# A helical minibinder against a Taibaiella STAS domain protein

## The starting design

The starting design is a 65-residue minibinder that lays two helices against a STAS domain-containing protein from Taibaiella. All structures and outcomes described here are computational predictions, and none comes from an assay.

Target sequence: MEFKIDTKPTYTVITPETGALSANLAEEIRQKIAELTITGSHNFIVNLHNCSDMEIAAGNQLIELHQSLYNQDSSLVFTEVPECVLQTMKQQQFHLSLNLTPSMQEAVDIISMEVLERDLFKEL

Starting binder sequence: MEDREIIRQEARRKIYHAVKKMGPDNEEERNELYKFFLKIFIALLEAGGDIDDFDEILEEALKKQ

Predicted structure:
Amino acid sequence: MEFKIDTKPTYTVITPETGALSANLAEEIRQKIAELTITGSHNFIVNLHNCSDMEIAAGNQLIELHQSLYNQDSSLVFTEVPECVLQTMKQQQFHLSLNLTPSMQEAVDIISMEVLERDLFKEL
Amino acid sequence: MEDREIIRQEARRKIYHAVKKMGPDNEEERNELYKFFLKIFIALLEAGGDIDDFDEILEEALKKQ
């Protein structure tokens, strides 16, 4: 399955080009992030604007991925989530466990704040 | 702790929106405001405060600008 990858100096944007946020897509996102981590990326934005549907199992897989990355001092933010998928996420309360932002601008700034926060904890 | 991560996520989103309302002139000023409020939030948590206490701090900061 194809991903659009846009690597910036301090974060990487991953845009799936499929319409269904399935368990298979969630696993493919995990694998792509693992590949990018090996090449030096640590902060990820997943742009879901192409996804018009989701499986509940995918939400749980993405939560596990988020927690794993956060524990490795990496950041994962999901953005531009279509309304139908966002409503499903809210119904399942996935929004309490995932970093969801309405816009790319907020996603970038949330990542910047997570980086700043980690630097502040190093000083302690 | 997952609970502390969730509270920090909420604080960062509150900081984003408060700083956006403050209208910094450039990226450097915006990032200085982010760092300033992150330090306050971290200190508040260490002193036993919560997210509601932080909301009050953000509201007061917005009134004073």

Both helices meet an acidic target helix. From binder helix 1, Arg13 forms a salt bridge with target Glu106, Arg12 with Glu114 and Glu117, and Arg8 with Glu117. From helix 2, Arg30 and Tyr34 engage target Asp109, while Leu38, Lys39 and Ile42 cover a hydrophobic patch of target Met113, Leu116, Leu120 and Phe121.

Each variant is built on and compared with the reference, the best design so far. All substitutions are in the binder, and residues numbered 66 or higher belong to the target.

## Along binder helix 1

Judged against the reference, leucine in place of Ile6 confers no appreciable change in predicted binding. Isoleucine only grazes target Leu96, whereas leucine rests against it, and binder Lys35 gains contact with Leu120. The closer hydrophobic fit brings no evident benefit, and Ile6 stays.

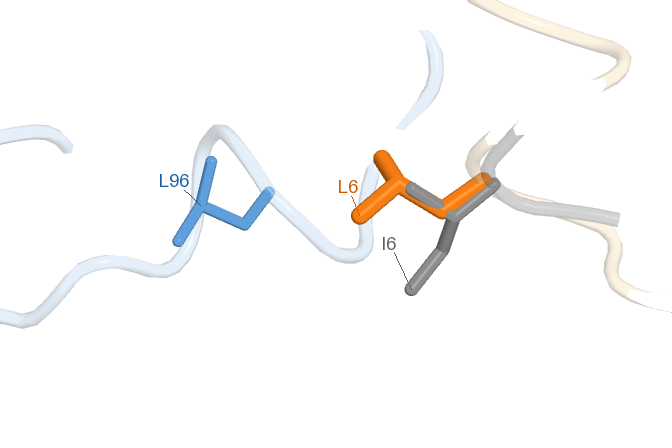
Leucine in place of Ile6 beside target Leu96, with the old side chain gray, the new one orange and target residues blue. Here and below, any dashes link polar atoms that lie close in one sampled model; the text follows the consensus of the predictions, so the two can differ.

When isoleucine is introduced in place of Arg8, predicted binding is greatly weakened. Isoleucine still touches target Phe121 but cannot form the salt bridge to Glu117. Binder Arg30 and Tyr34 also lose their polar bonds to Asp109, although Tyr16 gains one. A positive charge here may help seat the binder on this acidic surface.

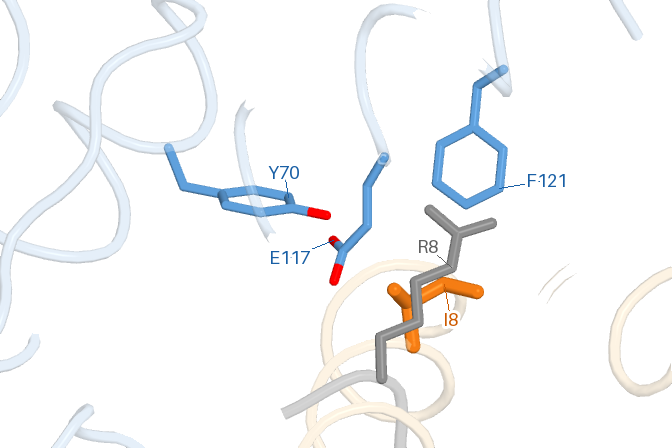
Isoleucine in place of Arg8, with target Tyr70, Glu117 and Phe121.

With isoleucine in place of Gln9, histidine in place of Arg12 and lysine in place of Leu38, interaction is predicted to be strongly disfavoured. No reliable binding arrangement emerges. The variant removes a hydrogen-bond partner of target His66, withdraws the arginine from Glu114 and Glu117, and brings a charge to hydrophobic Met113 and Leu116. Any of these could contribute.

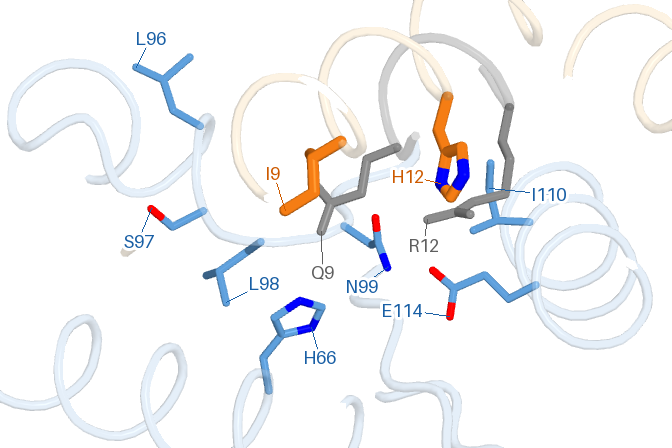
Histidine in place of Arg12 and isoleucine in place of Gln9, with target His66, Leu96 to Asn99, Ile110 and Glu114.

Tryptophan in place of both Glu5 and Arg13, with phenylalanine in place of Tyr16, confers greatly diminished predicted binding. Trp5 keeps the hydrogen bond to target His66, and Phe16 extends its contact to Ile110 and Met113. Trp13 lies against Leu100, Thr101 and Ile110 but lacks arginine's bonds to Glu106 and the Leu100 backbone. The added packing may be poor compensation for those polar links.

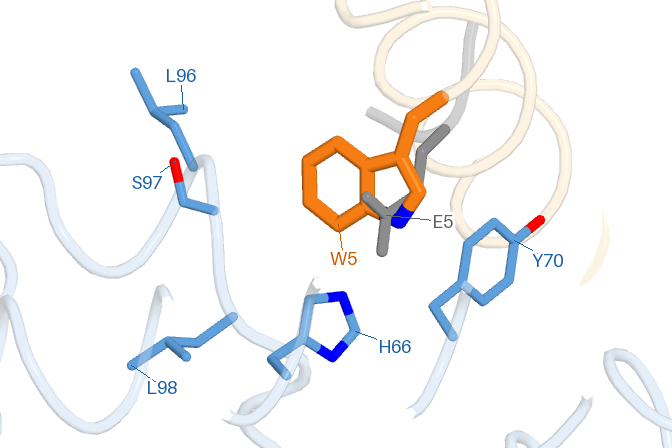
Tryptophan in place of Glu5, with target His66, Tyr70 and Leu96 to Leu98.

## The polar side chains of helix 1

When alanine alone is introduced in place of Arg13, predicted binding is severely weakened. The complex cannot be modelled with confidence. A methyl group can bond with neither target Glu106 nor the Leu100 backbone, which suggests that this site needs a polar partner.

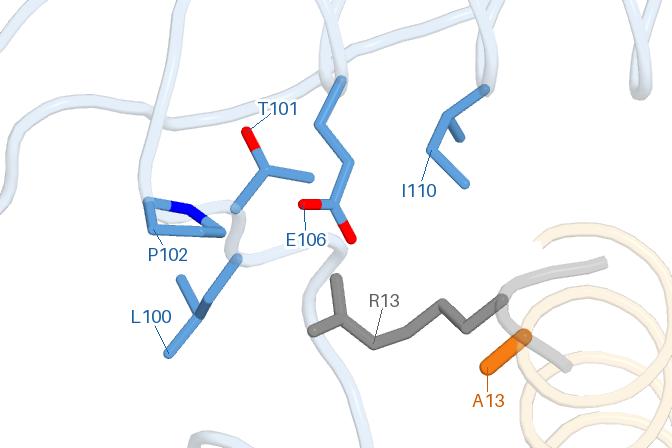
Alanine in place of Arg13, with target Leu100 to Pro102, Glu106 and Ile110.

With aspartate in place of Glu5, tryptophan in place of Arg8 and lysine in place of Arg12, interaction is expected to be disfavoured. Asp5 and Lys12 preserve their predecessors' contacts, including the salt bridges to target Glu114 and Glu117. Trp8 lies against Glu117 and Phe121 but offers no charge. Its lost salt bridge is a plausible cause, though the variant does not isolate it.

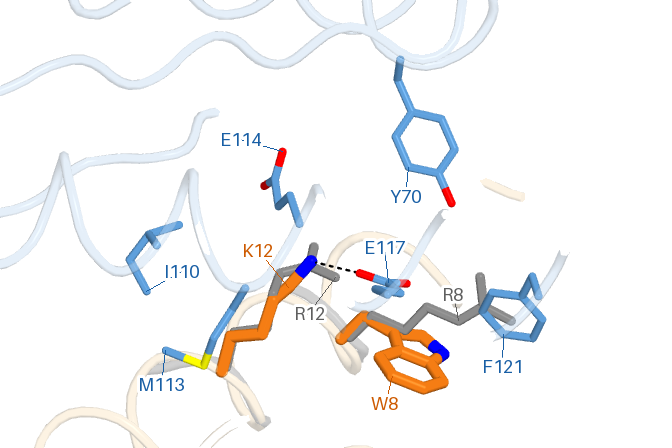
Lysine in place of Arg12 and tryptophan in place of Arg8, with target Tyr70, Ile110, Met113, Glu114, Glu117 and Phe121.

Judged against the reference, valine in place of Glu5, isoleucine in place of Arg8 and phenylalanine in place of Tyr16 confer much poorer predicted binding. The binder finds no dependable position. Each substitution strips a polar group, including those bonded to target His66 and Glu117. Ile8 was very costly alone and may suffice to explain the result.

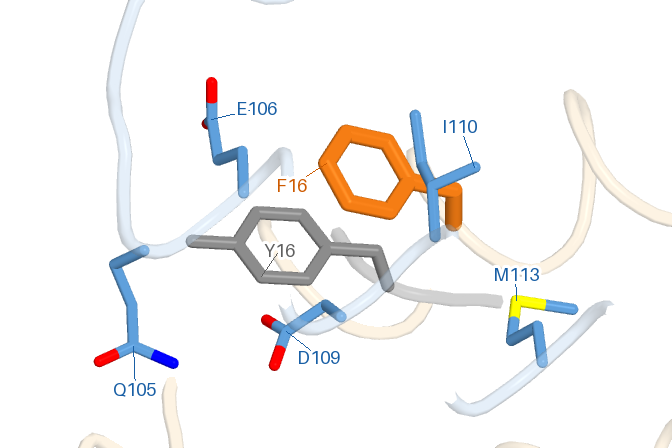
Phenylalanine in place of Tyr16, with target Gln105, Glu106, Asp109, Ile110 and Met113.

When leucine is introduced in place of Gln9, predicted binding is essentially unchanged. Glutamine's hydrogen bond to target His66 and contact with Asn99 give way to packing against Ser97 and Leu98. That hydrogen bond appears dispensable, but the exchange gains nothing, and the starting design remains the reference.

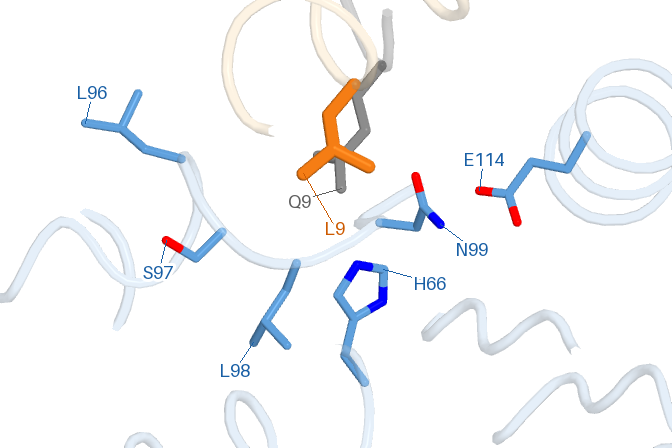
Leucine in place of Gln9, with target His66, Leu96 to Asn99 and Glu114.

## Around target Asp109 and Met113

With lysine in place of Arg30 on helix 2, interaction is predicted to be favoured. Both side chains form a salt bridge with target Asp109, so the contacts do not explain the gain. This variant becomes the reference, and Lys30 is carried forward.

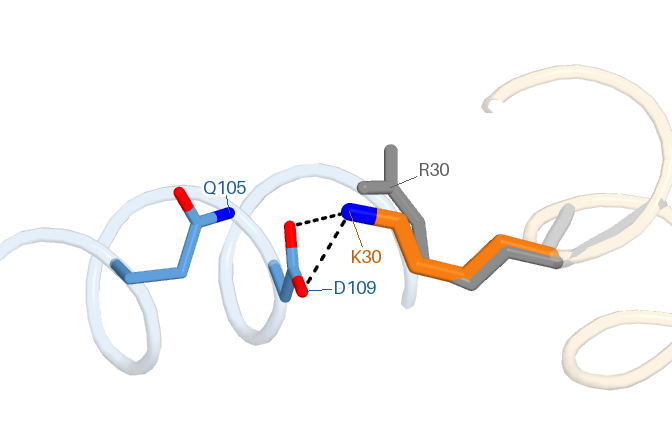
Lysine in place of Arg30, with target Gln105 and Asp109.

Phenylalanine in place of both Glu5 and Leu38, with serine in place of Arg12, confers diminished predicted binding. The binder shifts on the target. Phe5 loses the hydrogen bond to His66, and Phe38 keeps Met113 but exchanges Leu116 for Glu117 and Leu120. Ser12 hydrogen-bonds to Glu117, yet lacks arginine's salt bridges and its packing against Met113 and Glu114, which may loosen the centre of the interface.

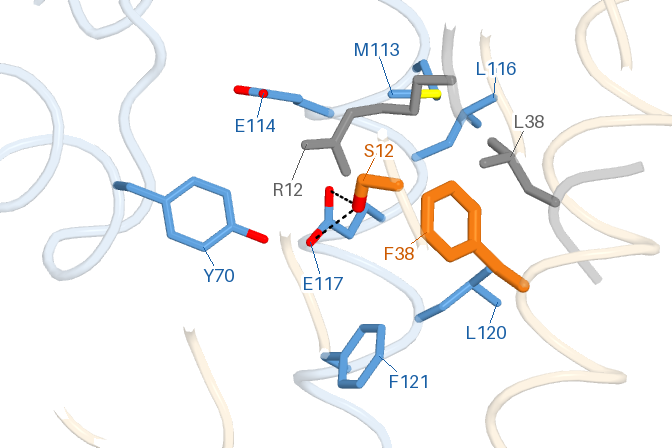
Phenylalanine in place of Leu38 and serine in place of Arg12, with target Tyr70, Met113, Glu114, Leu116, Glu117, Leu120 and Phe121.

When glutamine is introduced in place of Glu5, glycine in place of Arg12 and lysine in place of Tyr16, predicted binding is sharply weakened. The binder's placement becomes uncertain. Glycine leaves no side chain to meet target Met113, Glu114 and Glu117, and tends to destabilise helices. Lysine removes the ring that lay against Glu106 and Asp109. The individual effects cannot be separated.

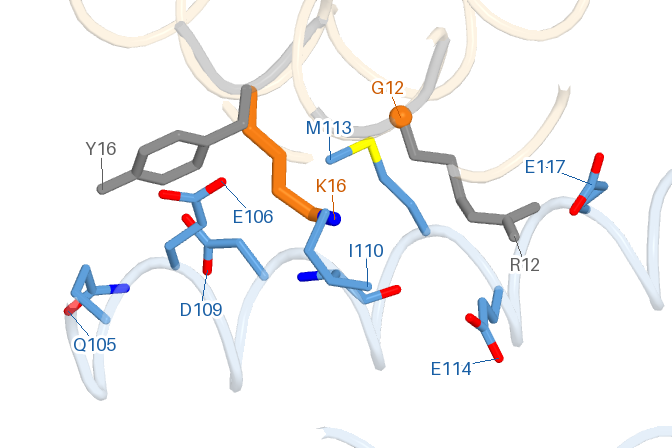
Lysine in place of Tyr16 and glycine in place of Arg12, laid onto the reference pose, with target Gln105, Glu106, Asp109, Ile110, Met113, Glu114 and Glu117.

With tryptophan in place of Tyr16, phenylalanine in place of Lys30 and asparagine in place of Leu38, interaction is expected to be heavily disfavoured. No trustworthy complex results. Bulky, uncharged rings would flank target Asp109, and a short polar group would face Met113, both plausibly poor matches.

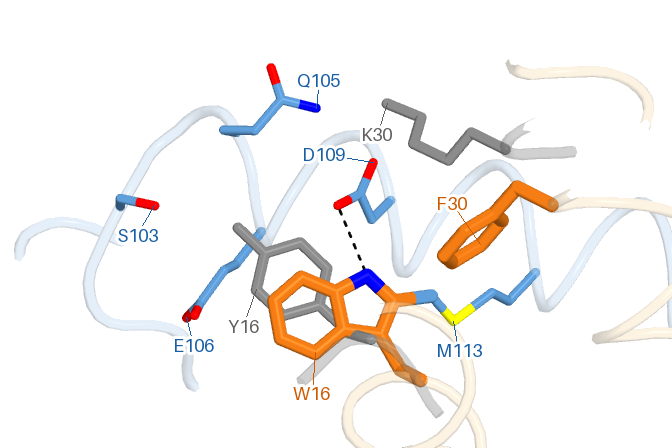
Tryptophan in place of Tyr16 and phenylalanine in place of Lys30, with target Ser103, Gln105, Glu106, Asp109 and Met113.

## Facing target Glu114 and Glu117

Judged against the reference, arginine in place of Glu5, serine in place of Arg8 and tyrosine in place of Arg12 confer far weaker predicted binding. Arg5 touches target Tyr70 but loses His66, and Ser8 gives up Phe121 without finding another stable partner. Tyr12 covers Ile110, Met113 and Glu114 and hydrogen-bonds to Glu117. Neither position 8 nor 12 now offers a positive charge to these glutamates, a likely liability.

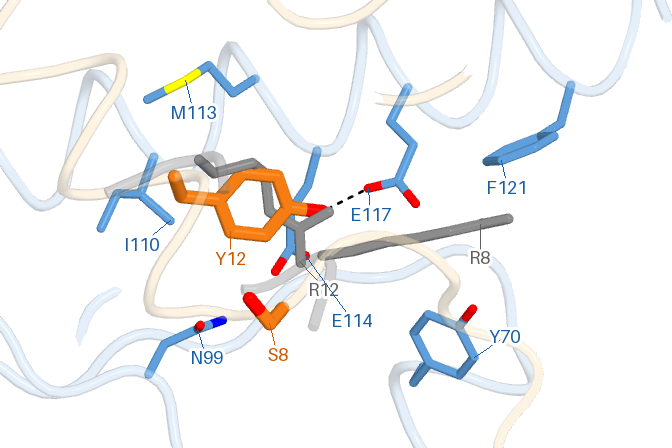
Tyrosine in place of Arg12 and serine in place of Arg8, with target Tyr70, Asn99, Ile110, Met113, Glu114, Glu117 and Phe121.

When aspartate is introduced in place of Glu5, phenylalanine in place of Arg12 and serine in place of Arg13, predicted binding is left about the same. Asp5 loses target His66 and Tyr70 and only brushes Gln67. Phe12 covers Met113, Glu114 and Glu117, while binder Arg8 leaves Phe121 to take over the salt bridge with Glu114. Ser13 hydrogen-bonds to Glu106, which Arg13 only skims in the current reference. These replacement bonds may explain why both arginines can be spared. The reference is retained.

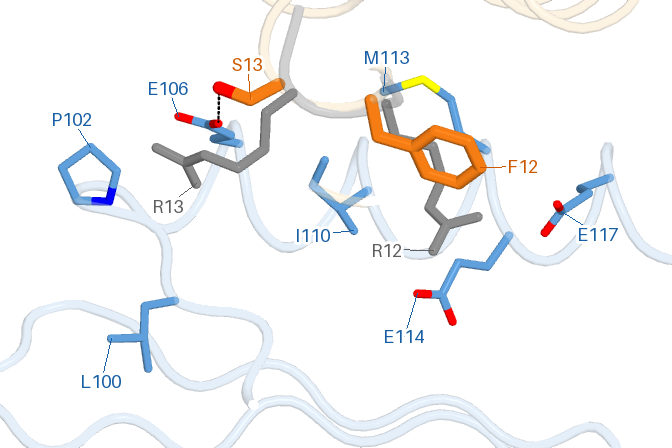
Phenylalanine in place of Arg12 and serine in place of Arg13, with target Leu100, Pro102, Glu106, Ile110, Met113, Glu114 and Glu117.

## The margins of the interface

With histidine in place of Glu2, leucine in place of Arg13 and glycine in place of Lys30, interaction is predicted to be strongly disfavoured. The modelling settles on no convincing arrangement. Glu2 has only slight contact with target Gln67, so the removal of polar partners for Glu106 and Asp109 seems the likelier cause.

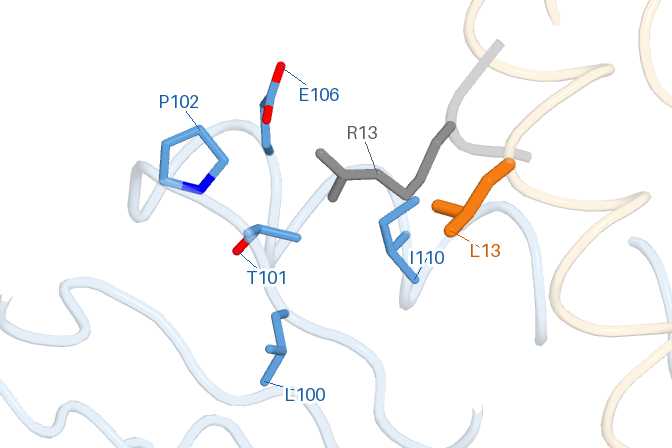
Leucine in place of Arg13, with target Leu100 to Pro102, Glu106 and Ile110.

Tyrosine in place of Lys30 confers greatly diminished predicted binding. The binder again has no reliable placement. Tyrosine can donate a hydrogen bond but cannot reproduce the salt bridge to target Asp109. Since arginine and lysine both support the complex, positive charge is probably what this position needs.

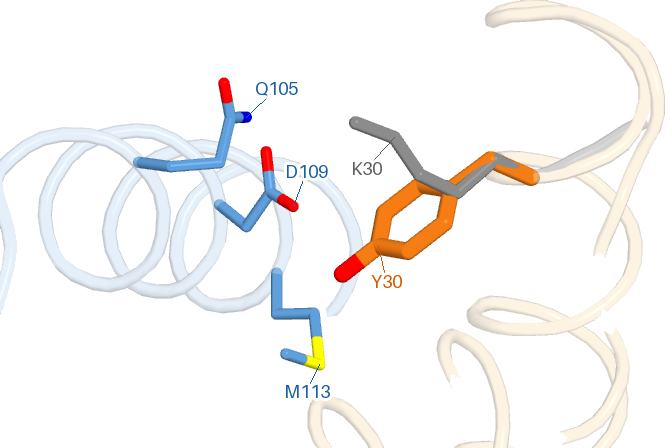
Tyrosine in place of Lys30, laid onto the reference pose, with target Gln105, Asp109 and Met113.

When arginine is introduced in place of Gln9, leucine in place of Lys35 and tyrosine in place of Ile42, predicted binding is improved. Arg9 keeps contact with target Asn99, adds Leu98 and hydrogen-bonds to the Leu96 backbone. Tyr42 gives up Leu120 but retains Phe121 and hydrogen-bonds to Glu117, suiting a site where aromatic and acidic residues adjoin. Leu35 only grazes Leu116, whereas lysine lay against Leu120. The new hydrogen bonds may underlie the gain, but no substitution can be credited alone. All three are kept.

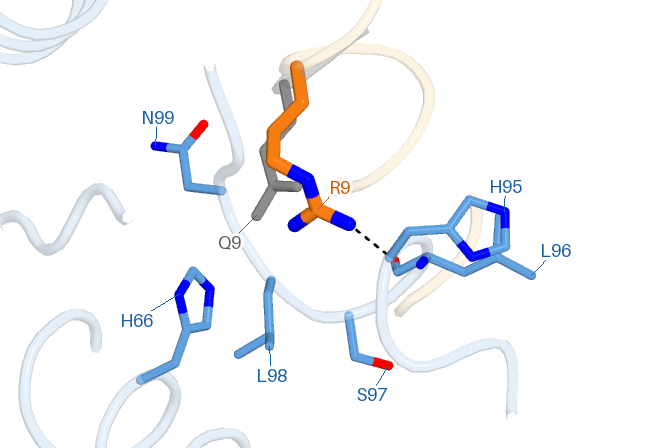
Arginine in place of Gln9, with target His66 and His95 to Asn99.

## What this target wants from a binder

The best design overall carries Arg9, Lys30, Leu35 and Tyr42, and is predicted to bind far better than the starting design.

Final binder sequence: MEDREIIRREARRKIYHAVKKMGPDNEEEKNELYLFFLKIFYALLEAGGDIDDFDEILEEALKKQ

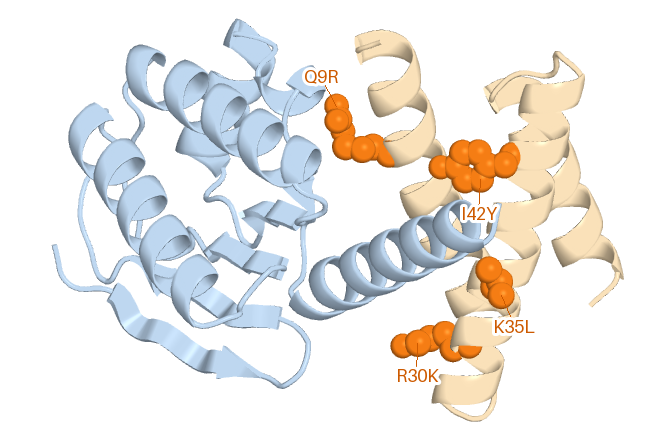
The final complex, with the target pale blue, the binder pale orange and the side chains that differ from the start as orange spheres.

The predictions favour positive and polar side chains along the target's acidic helix. Binder position 30 calls for a positive charge at Asp109, preferably lysine. Position 13 appears to need a polar partner for Glu106. Arg12 pairs with Glu114 and Glu117, and phenylalanine is tolerated there in a variant where Arg8 supplies the charge. Every variant replacing Arg8 fares worse, although it has no steady contact in the final model.

Around target Met113, the favoured design keeps binder Ile15, Tyr34 and Leu38, with Tyr16 against Glu106 and Asp109. At the margins, it combines Arg9, which reaches the target backbone, with Tyr42, which pairs ring packing with a hydrogen bond. The predictions argue against nonpolar residues at positions 8 and 13, against uncharged residues at position 30, and against giving up salt bridges simply to add hydrophobic contact.